Side-chain swaps in a nanobody against a Halanaerobiaceae nucleoid-associated protein

Target sequence (possibly one domain of the protein): MNNMDDIMGQIAVIKQRMNQLQEELKKTKVNGSDDDKIITVIVSGSGQVIDYEFDLKKIEIFDQEKLIKSLIEATNRGLTAARELEAKKKKEIVGTVDIPNIPGLF

Starting nanobody (VHH): QVQLVESGGGLVRTGGSLRLSCAASGSTFNNYRFKWYRQAPGLQREWIATIGILGGANYASSVEGRFTGSRENEETVYLYLNNLEPEDTAVYYCEVIVPDTGARYWGQGTQVTVSS

In silico complex, binder last:
């Protein structure tokens, strides 16, 4: 029966595709917005905040606490979107091969 | 290093329209935030529009409703100038900001002249 050589070969393919994915994620953008859509954060697929965009027309009354709340909401949602995108893409890569669950592989 | 080329300026009559463009070049894809400014003779440079990475736009009150910014792609934006008045006569400048580094780049400007 094919054994460790087959498993290690599949693991090497997975690692190569994971490295390629990491470079692709750096170029991908996701975003998150607060409930009122006053603030949108742009985050790379690799989890780096790239920029913020404000809708100045929706800021009729400048309230520091509302602005802080919107910043936190938008930022956390953008970071969550990036983590979810990465997890989905990683699952798609692993799901195309039948590899045993090996702790520390990824 | 980013180089910017503005174009589309010219002479137009009051009530007329122009489309300005700003193209960034000189490197691989970057996340550019674009801003439009103008400077009339003897006055300070005035911010007029910001076009974000996702294409969302904000405007100074002096031009809101008449000017529209849009994003063509990662490297090119437009500014549509409508219902132009003689007071809109100025050199229009594009600025690119690379948000993660804070680097800022300016173009040479394009002249807009509005005659009566």
């Amino acid at each position: 029966m094919n054994n460790m050589d087959d498993i290690m070969g599949q693991i090497a393919v997975i690692k190569q595709r994971m490295n390629q994915l990491q470079e692709e994620l750096k170029k991908t953008k996701v975003n998150g917005s607060d409930d009122d859509k006053i603030i949108t954060v742009i985050v790379s697929g690799s989890g780096q905040v790239i920029d913020y965009e404000f809708d100045l027309k929706k800021i009729e009354i400048f309230d520091q606490e509302k602005l802080i709340k919107s910043l936190i909401e938008a930022t956390n949602r953008g970071l969550t979107a990036a983590r979810e995108l990465e997890a989905k893409k990683k699952k798609e890569i692993v799901g195309t091969v039948d590899i045993p669950n090996i702790p520390g592989l990824f | 290093q980013v180089q910017l080329v503005e174009s589309g300026g010219g002479l137009v009559r009051t009530g007329g329209s122009l489309r300005l463009s700003c193209a960034a070049s000189g490197s691989t894809f970057n996340n550019y935030r674009f801003k439009w400014y103008r400077q009339a003779p003897g006055l300070q440079r005035e911010w007029i529009a910001t076009i974000g990475i996702l294409g969302g736009a904000n405007y100074a009150s002096s031009v809101e409703g008449r000017f529209t910014g849009s994003r063509e792609n990662e490297e090119t934006v437009y500014l549509y100038l409508n219902n132009l008045e003689p007071e809109d006569t100025a050199v229009y400048y594009c600025e690119v900001i690379v948000p993660d580094t804070g680097a800022r780049y300016w173009g040479q400007g394009t002249q807009v002249t509005v005659s009566s």

The site centres on target strand residues Lys29, Asn31, Thr40, Ile42, Ile50, Asp51, Glu53 and Phe54, extending to Asp55 in a loop and to Lys26, Leu56 and Lys57 in helices. Numbering runs sequentially along each chain, without an antibody scheme. Every structure and outcome here is a computer prediction, and none is a laboratory measurement. Each variant is built on the running best and compared with it, and all swaps are in the binder.

Variant 1. The swap p.Pro99Phe replaces a CDR3 proline that rests against target Asp51. Predicted binding is weaker, and the starting design remains the running best. The variant has no reliable placement on the target. Proline restrains the backbone and takes little room, so a large aromatic ring may loosen the loop or crowd the aspartate.

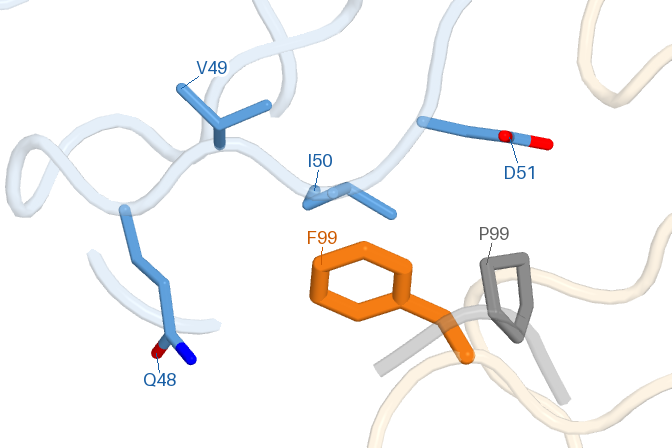
The swap p.Pro99Phe overlaid on the earlier pose near target Ile50 and Asp51, with the old side chain gray, the new one orange and target residues blue. Throughout, dashed lines are the polar contacts of just the one model drawn; the text goes by what most predictions agree on, which may be fewer bonds.

Variant 2. Here p.Arg33Asp changes the CDR1 arginine that forms a salt bridge with target Asp51, and p.Asp100Tyr changes a CDR3 residue that grazes target Ile50. Computed binding goes down sharply, and no dependable pose emerges. An acid facing Asp51 would turn attraction into repulsion, though the tyrosine may share the blame.

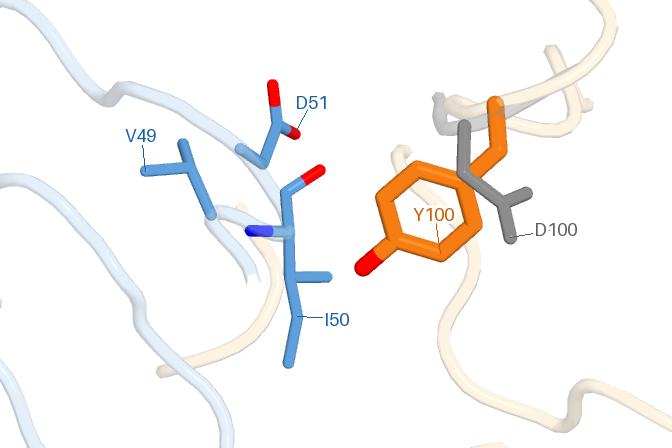
The swap p.Asp100Tyr overlaid on the earlier pose beside target Val49, Ile50 and Asp51.

Variant 3. The swap p.Arg33Ile, again at the salt bridge to target Asp51, comes with p.Gly52Thr in CDR2, where the glycine just brushes target Glu53. The pair comes out far behind in the prediction, with its position on the target uncertain. Isoleucine offers the aspartate neither charge nor a hydrogen bond, and threonine adds bulk where space may be short.

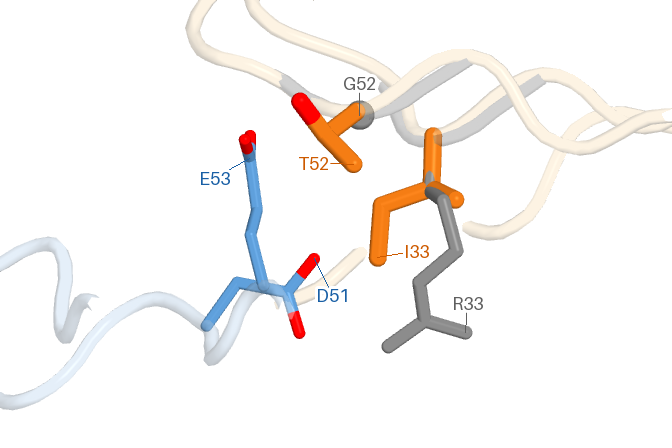
The swaps p.Arg33Ile and p.Gly52Thr overlaid on the earlier pose near target Asp51 and Glu53.

Variant 4. This variant combines p.Arg33Asn, opposite target Asp51, with p.Gly55Asn, at another CDR2 glycine in marginal contact with target Glu53. Predicted binding is much weaker, and the complex is again poorly defined. Asparagine is polar but lacks arginine's reach and charge. Losing the salt bridge is the common thread of these Arg33 variants, although each carries a second swap.

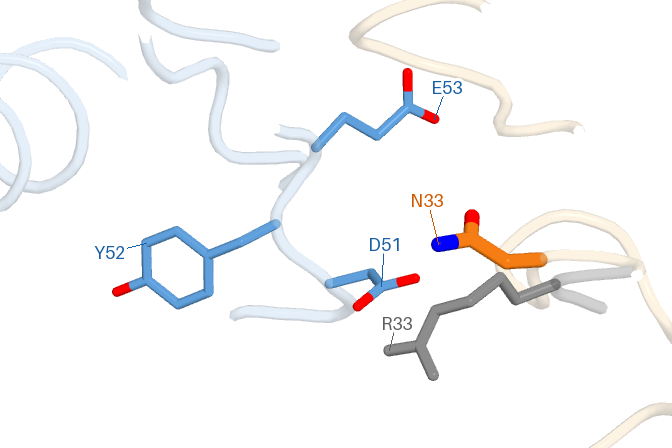
The swap p.Arg33Asn overlaid on the earlier pose beside target Asp51, Tyr52 and Glu53.

Variant 5. The swaps are p.Gly56Trp in CDR2 and p.Asp100Glu in CDR3, whose original residues only skim target Glu53 and Ile50, respectively. Computed binding goes up, and both swaps enter the running best. The tryptophan lies against target Ile38, Glu53, Phe54 and Asp55, and makes a backbone hydrogen bond to Glu53. Binder Glu100 and Pro99 now both lean on target Ile50, while binder Glu74 loses its salt bridge to target Lys29. The broad indole ring plausibly covers surface that glycine leaves bare, but the longer glutamate may also contribute.

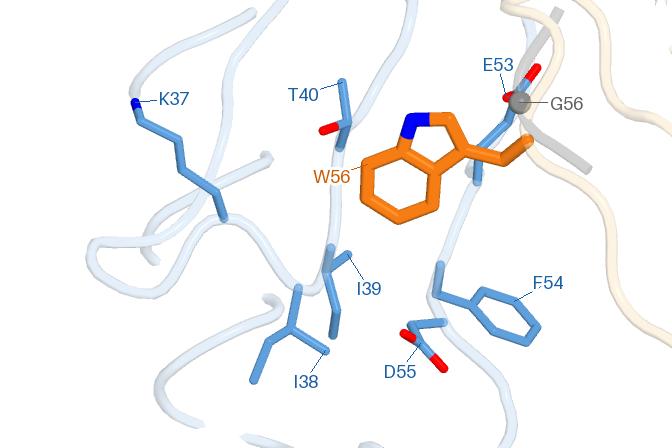
The swap p.Gly56Trp among target Ile38, Glu53, Phe54 and Asp55.

Variant 6. A single swap, p.Asn58Ile, replaces the CDR2 asparagine that hydrogen-bonds to the backbone of target Phe54 and Leu56 and also rests on Leu56. It leaves predicted binding far weaker, with no trustworthy pose. Isoleucine is similar in size but cannot hydrogen-bond through its side chain, which suggests that the amide's pairing with the target backbone is what counts.

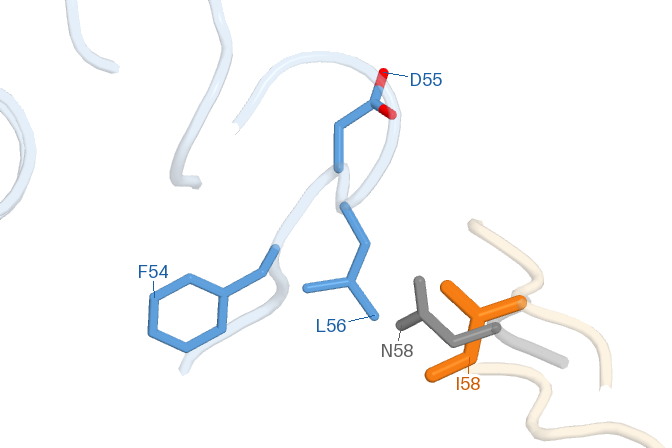
The swap p.Asn58Ile beside target Phe54, Asp55 and Leu56.

Variant 7. In CDR2, p.Ile53Leu alters a residue that touches target Ile42 and Asp51 and makes a backbone hydrogen bond to target Glu53. With it comes p.Ala103Glu, at a CDR3 position without lasting target contact. This variant comes out ahead in the prediction, and both swaps are kept. Leucine retains the Asp51 contact and the hydrogen bond but leaves Ile42, and Glu103 stays clear of the target. Binder Glu64 lies less closely against target Lys57, though their salt bridge survives. These contacts do not explain the gain, and neither swap can be credited alone.

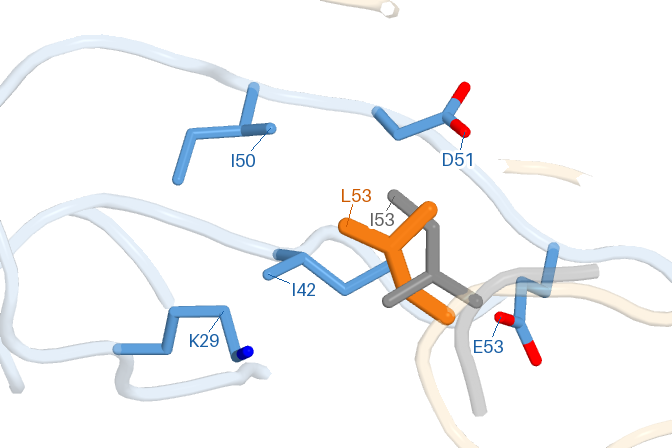
The swap p.Ile53Leu near target Ile42, Asp51 and Glu53.

Variant 8. The swap p.Ala57Val enlarges a CDR2 residue that has no persistent contact with the target. Predicted binding is stronger, so Val57 joins the running best. The valine makes no regular contact either, but the binder's framework Trp47 now meets target Leu56. The effect is probably indirect: beta-branched valine favours an extended backbone and may steady the segment between binder Trp56 and Asn58.

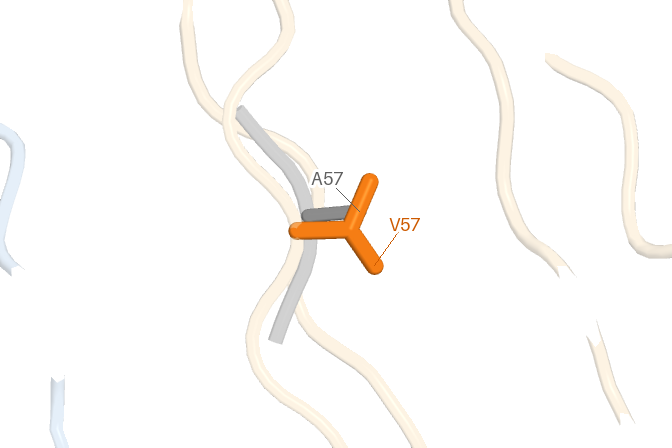
The swap p.Ala57Val, with no target residue close enough to be drawn.

Variant 9. Here p.Trp56Gly removes the ring lying along target Glu53, Phe54 and Asp55, while p.Asn58His replaces the amide bonded to the backbone of target Phe54 and Leu56. Computed binding goes down steeply. Glycine merely brushes Glu53, and histidine touches Phe54 and Asp55 without the asparagine's hydrogen bonds. Binder Trp47 parts from target Leu56, and binder Leu53 from target Asp51. Lost surface and lost hydrogen bonds could each account for the drop.

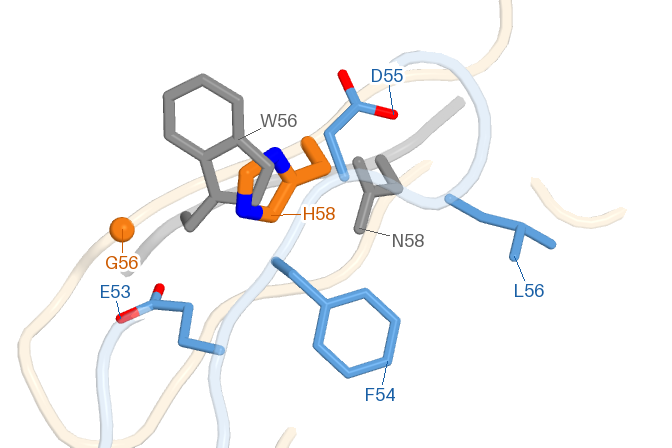
The swaps p.Asn58His and p.Trp56Gly along target Glu53, Phe54, Asp55 and Leu56.

Variant 10. The swap p.Gly52Met, at the glycine skimming target Glu53, is paired with p.Asn58Asp, at the amide that bonds to the backbone of target Phe54 and Leu56. The result falls well behind in the prediction and cannot be placed with confidence. Aspartate keeps asparagine's shape but cannot donate a hydrogen bond, and it brings negative charge near target Asp55. The methionine may also be too large.

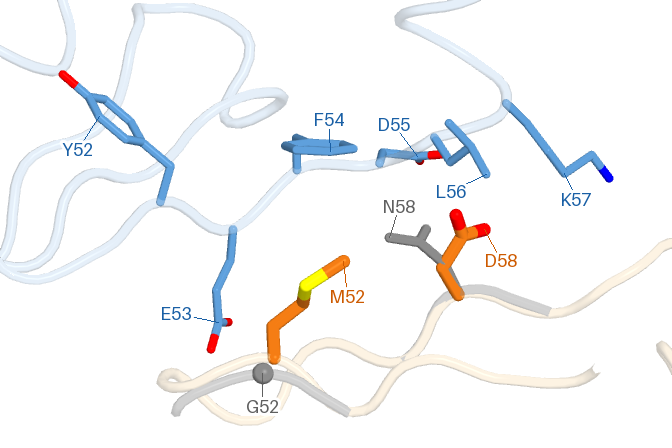
The swaps p.Asn58Asp and p.Gly52Met overlaid on the earlier pose along target Glu53, Phe54, Asp55 and Leu56.

Variant 11. On its own, p.Asn58Ala trims the side chain bonded to the backbone of target Phe54 and Leu56 to a methyl group. Predicted binding is much weaker. Alanine loses touch with the target, binder Trp47 and Leu53 leave target Leu56 and Asp51, and binder Trp56 loses its hydrogen bond to the target Phe54 backbone. Alanine is unlikely to clash, so the missing amide is the likely cause, and it seems to hold neighbouring contacts in register.

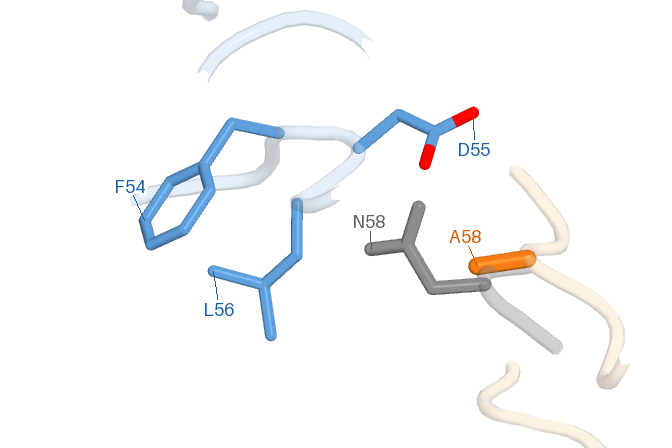
The swap p.Asn58Ala opposite target Phe54, Asp55 and Leu56.

Variant 12. This variant carries p.Gly55Arg, at a glycine that grazes target Glu53, and p.Asn58Phe, at the hydrogen-bonding partner of target Phe54 and Leu56. Computed binding goes down by a wide margin. The arginine finds no stable partner despite the nearby acid. The phenylalanine lies against target Glu53, Phe54 and Asp55, and binder Tyr59 gains a backbone hydrogen bond to target Lys57. However, binder Trp47, Leu53 and Trp56 lose their respective hold on target Leu56, Asp51 and Glu53 side-on. Aromatic contact apparently cannot replace the amide, though the arginine may add to the cost.

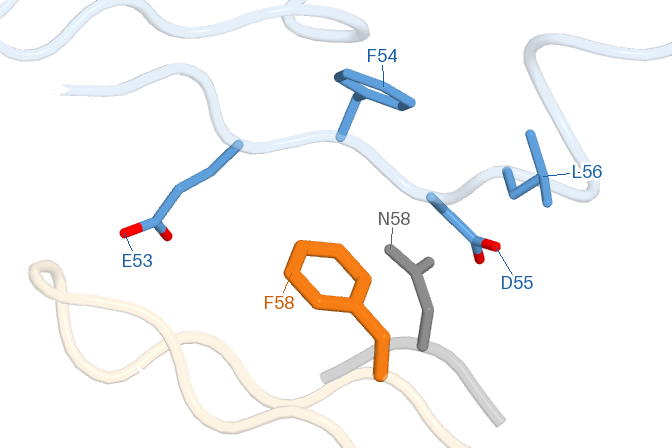
The swap p.Asn58Phe beside target Glu53, Phe54, Asp55 and Leu56.

Variant 13. Together, p.Arg33Asn and p.Asn58Ile change the residues that form the salt bridge to target Asp51 and the hydrogen bonds to target Phe54 and Leu56. They come out far behind in the prediction, without a settled pose. The isoleucine alone has this effect in variant 6, so the result adds little evidence about position 33.

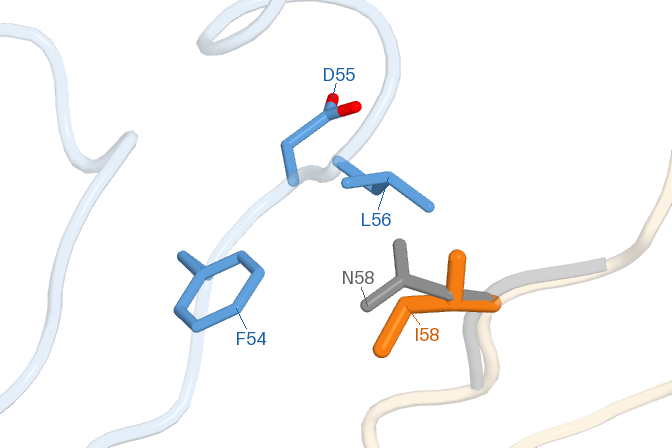
The swap p.Asn58Ile overlaid on the earlier pose near target Phe54, Asp55 and Leu56.

Variant 14. The swap p.Leu53Phe enlarges the residue that rests on target Asp51 and makes a backbone hydrogen bond to target Glu53. Predicted binding is far weaker. The ring keeps that bond but contacts target Ile42 instead of Asp51. Binder Leu54 reaches target Thr40, and binder Glu100 forms a salt bridge with target Lys29. Meanwhile, binder Asn31 and Trp56 lose their hydrogen bonds to target Lys29 and Phe54, and binder Trp47 leaves target Leu56. Since isoleucine and leucine both fit here, the bulkier ring probably shifts the whole interface.

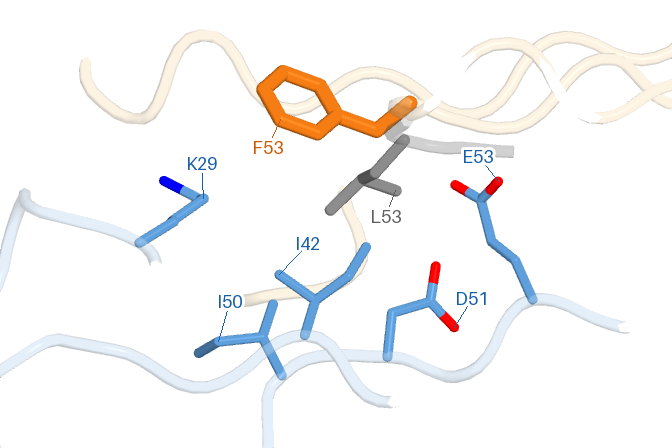
The swap p.Leu53Phe near target Lys29, Ile42, Asp51 and Glu53.

Variant 15. In CDR1, p.Phe29Trp changes a ring lying against target Lys26, and p.Asn31Val changes an amide hydrogen-bonded to target Lys29. Computed binding goes down heavily, and the pose becomes unreliable. Valine cannot accept the lysine's hydrogen bond and tryptophan may be too bulky, but the two effects cannot be separated.

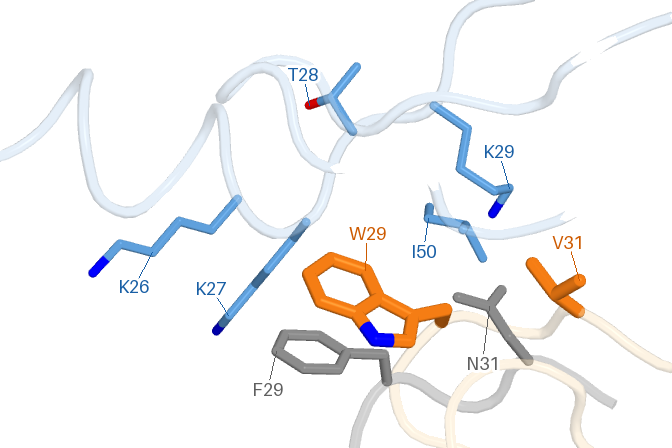
The swaps p.Phe29Trp and p.Asn31Val near target Lys26, Lys29 and Ile50.

Variant 16. The swap p.Leu54Lys replaces a CDR2 leucine that nestles among target Asn31, Ile42 and Glu53, with a backbone hydrogen bond to Glu53. The variant lands far behind in the prediction, and no convincing complex is found. Although Glu53 is a possible charge partner, lysine probably fills the space over Ile42 poorly and pays a penalty for burying its charge.

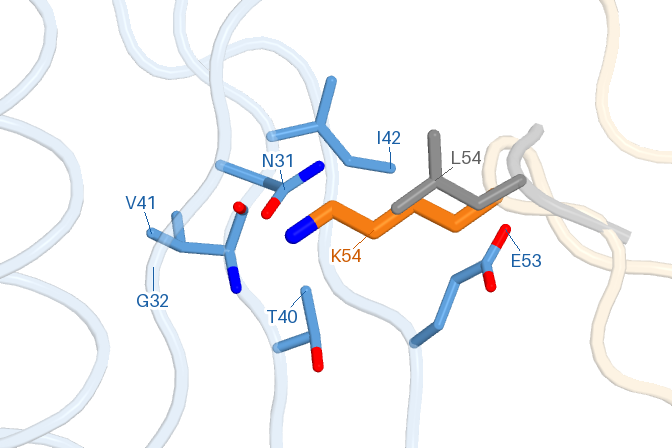
The swap p.Leu54Lys overlaid on the earlier pose among target Asn31, Thr40, Ile42 and Glu53.

Variant 17. Here p.Leu54Ile reshapes the side chain seated among target Asn31, Ile42 and Glu53, and p.Gly55Asp replaces the adjacent glycine, which skims Glu53. Predicted binding is considerably weaker. Isoleucine keeps Asn31, Ile42 and the backbone bond but no longer lies against Glu53, and the aspartate makes no lasting contact. Binder Asn58 loses its hydrogen bonds to target Phe54 and Leu56, and binder Trp47 leaves Leu56. Altered branching, loss of a flexible glycine or repulsion from Glu53 could each displace the loop.

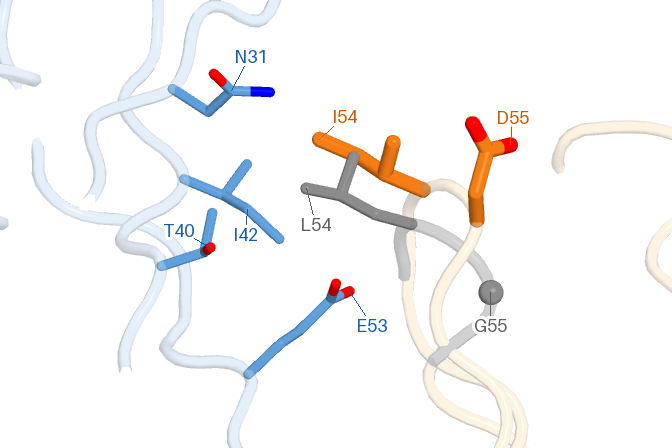
The swaps p.Leu54Ile and p.Gly55Asp near target Asn31, Thr40, Ile42 and Glu53.

The overall best is variant 8, which carries p.Ile53Leu, p.Gly56Trp, p.Ala57Val, p.Asp100Glu and p.Ala103Glu. Its predicted binding is much stronger than that of the starting design, although the modelled interface is only moderately certain.

Final nanobody: QVQLVESGGGLVRTGGSLRLSCAASGSTFNNYRFKWYRQAPGLQREWIATIGLLGWVNYASSVEGRFTGSRENEETVYLYLNNLEPEDTAVYYCEVIVPETGERYWGQGTQVTVSS

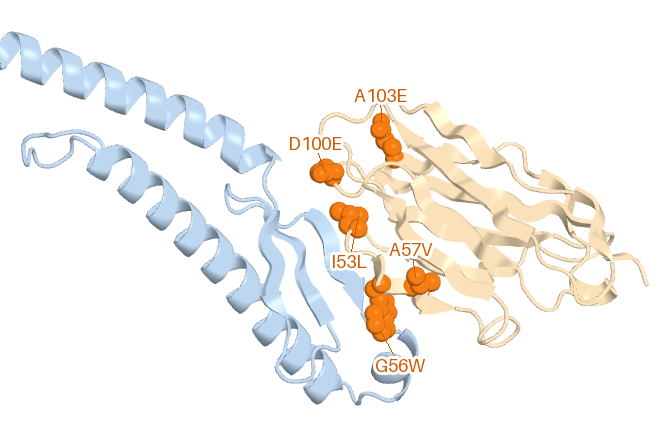
The whole final complex, with the target pale blue, the binder pale orange and side chains that differ from the start as orange spheres.

The predictions favour a binder whose CDR2 follows the target from Glu53 to Leu56, with backbone hydrogen bonds to Glu53 from binder positions 53, 54 and 56. The clearest side-chain preference is asparagine at binder position 58, bonded to the backbone of target Phe54 and Leu56. Around it they favour a moderate aliphatic residue at 53, leucine at 54 over target Ile42, and valine at 57, apparently as support. Tryptophan at 56 and glutamate at 100 are favoured as a pair. Beyond CDR2, they favour keeping binder Pro99 against target Ile50 and Asp51, and binder Arg33 paired with Asp51, though the arginine is never swapped alone.

The swaps to avoid are any that remove the amide at binder position 58, phenylalanine at 53 or 99, and lysine at 54. Binder Phe29, Asn31, Gly52 and Gly55 are also best retained, on weaker evidence from paired swaps. On this target, new contacts that come at the expense of the existing hydrogen bonds tend to leave predicted binding weaker.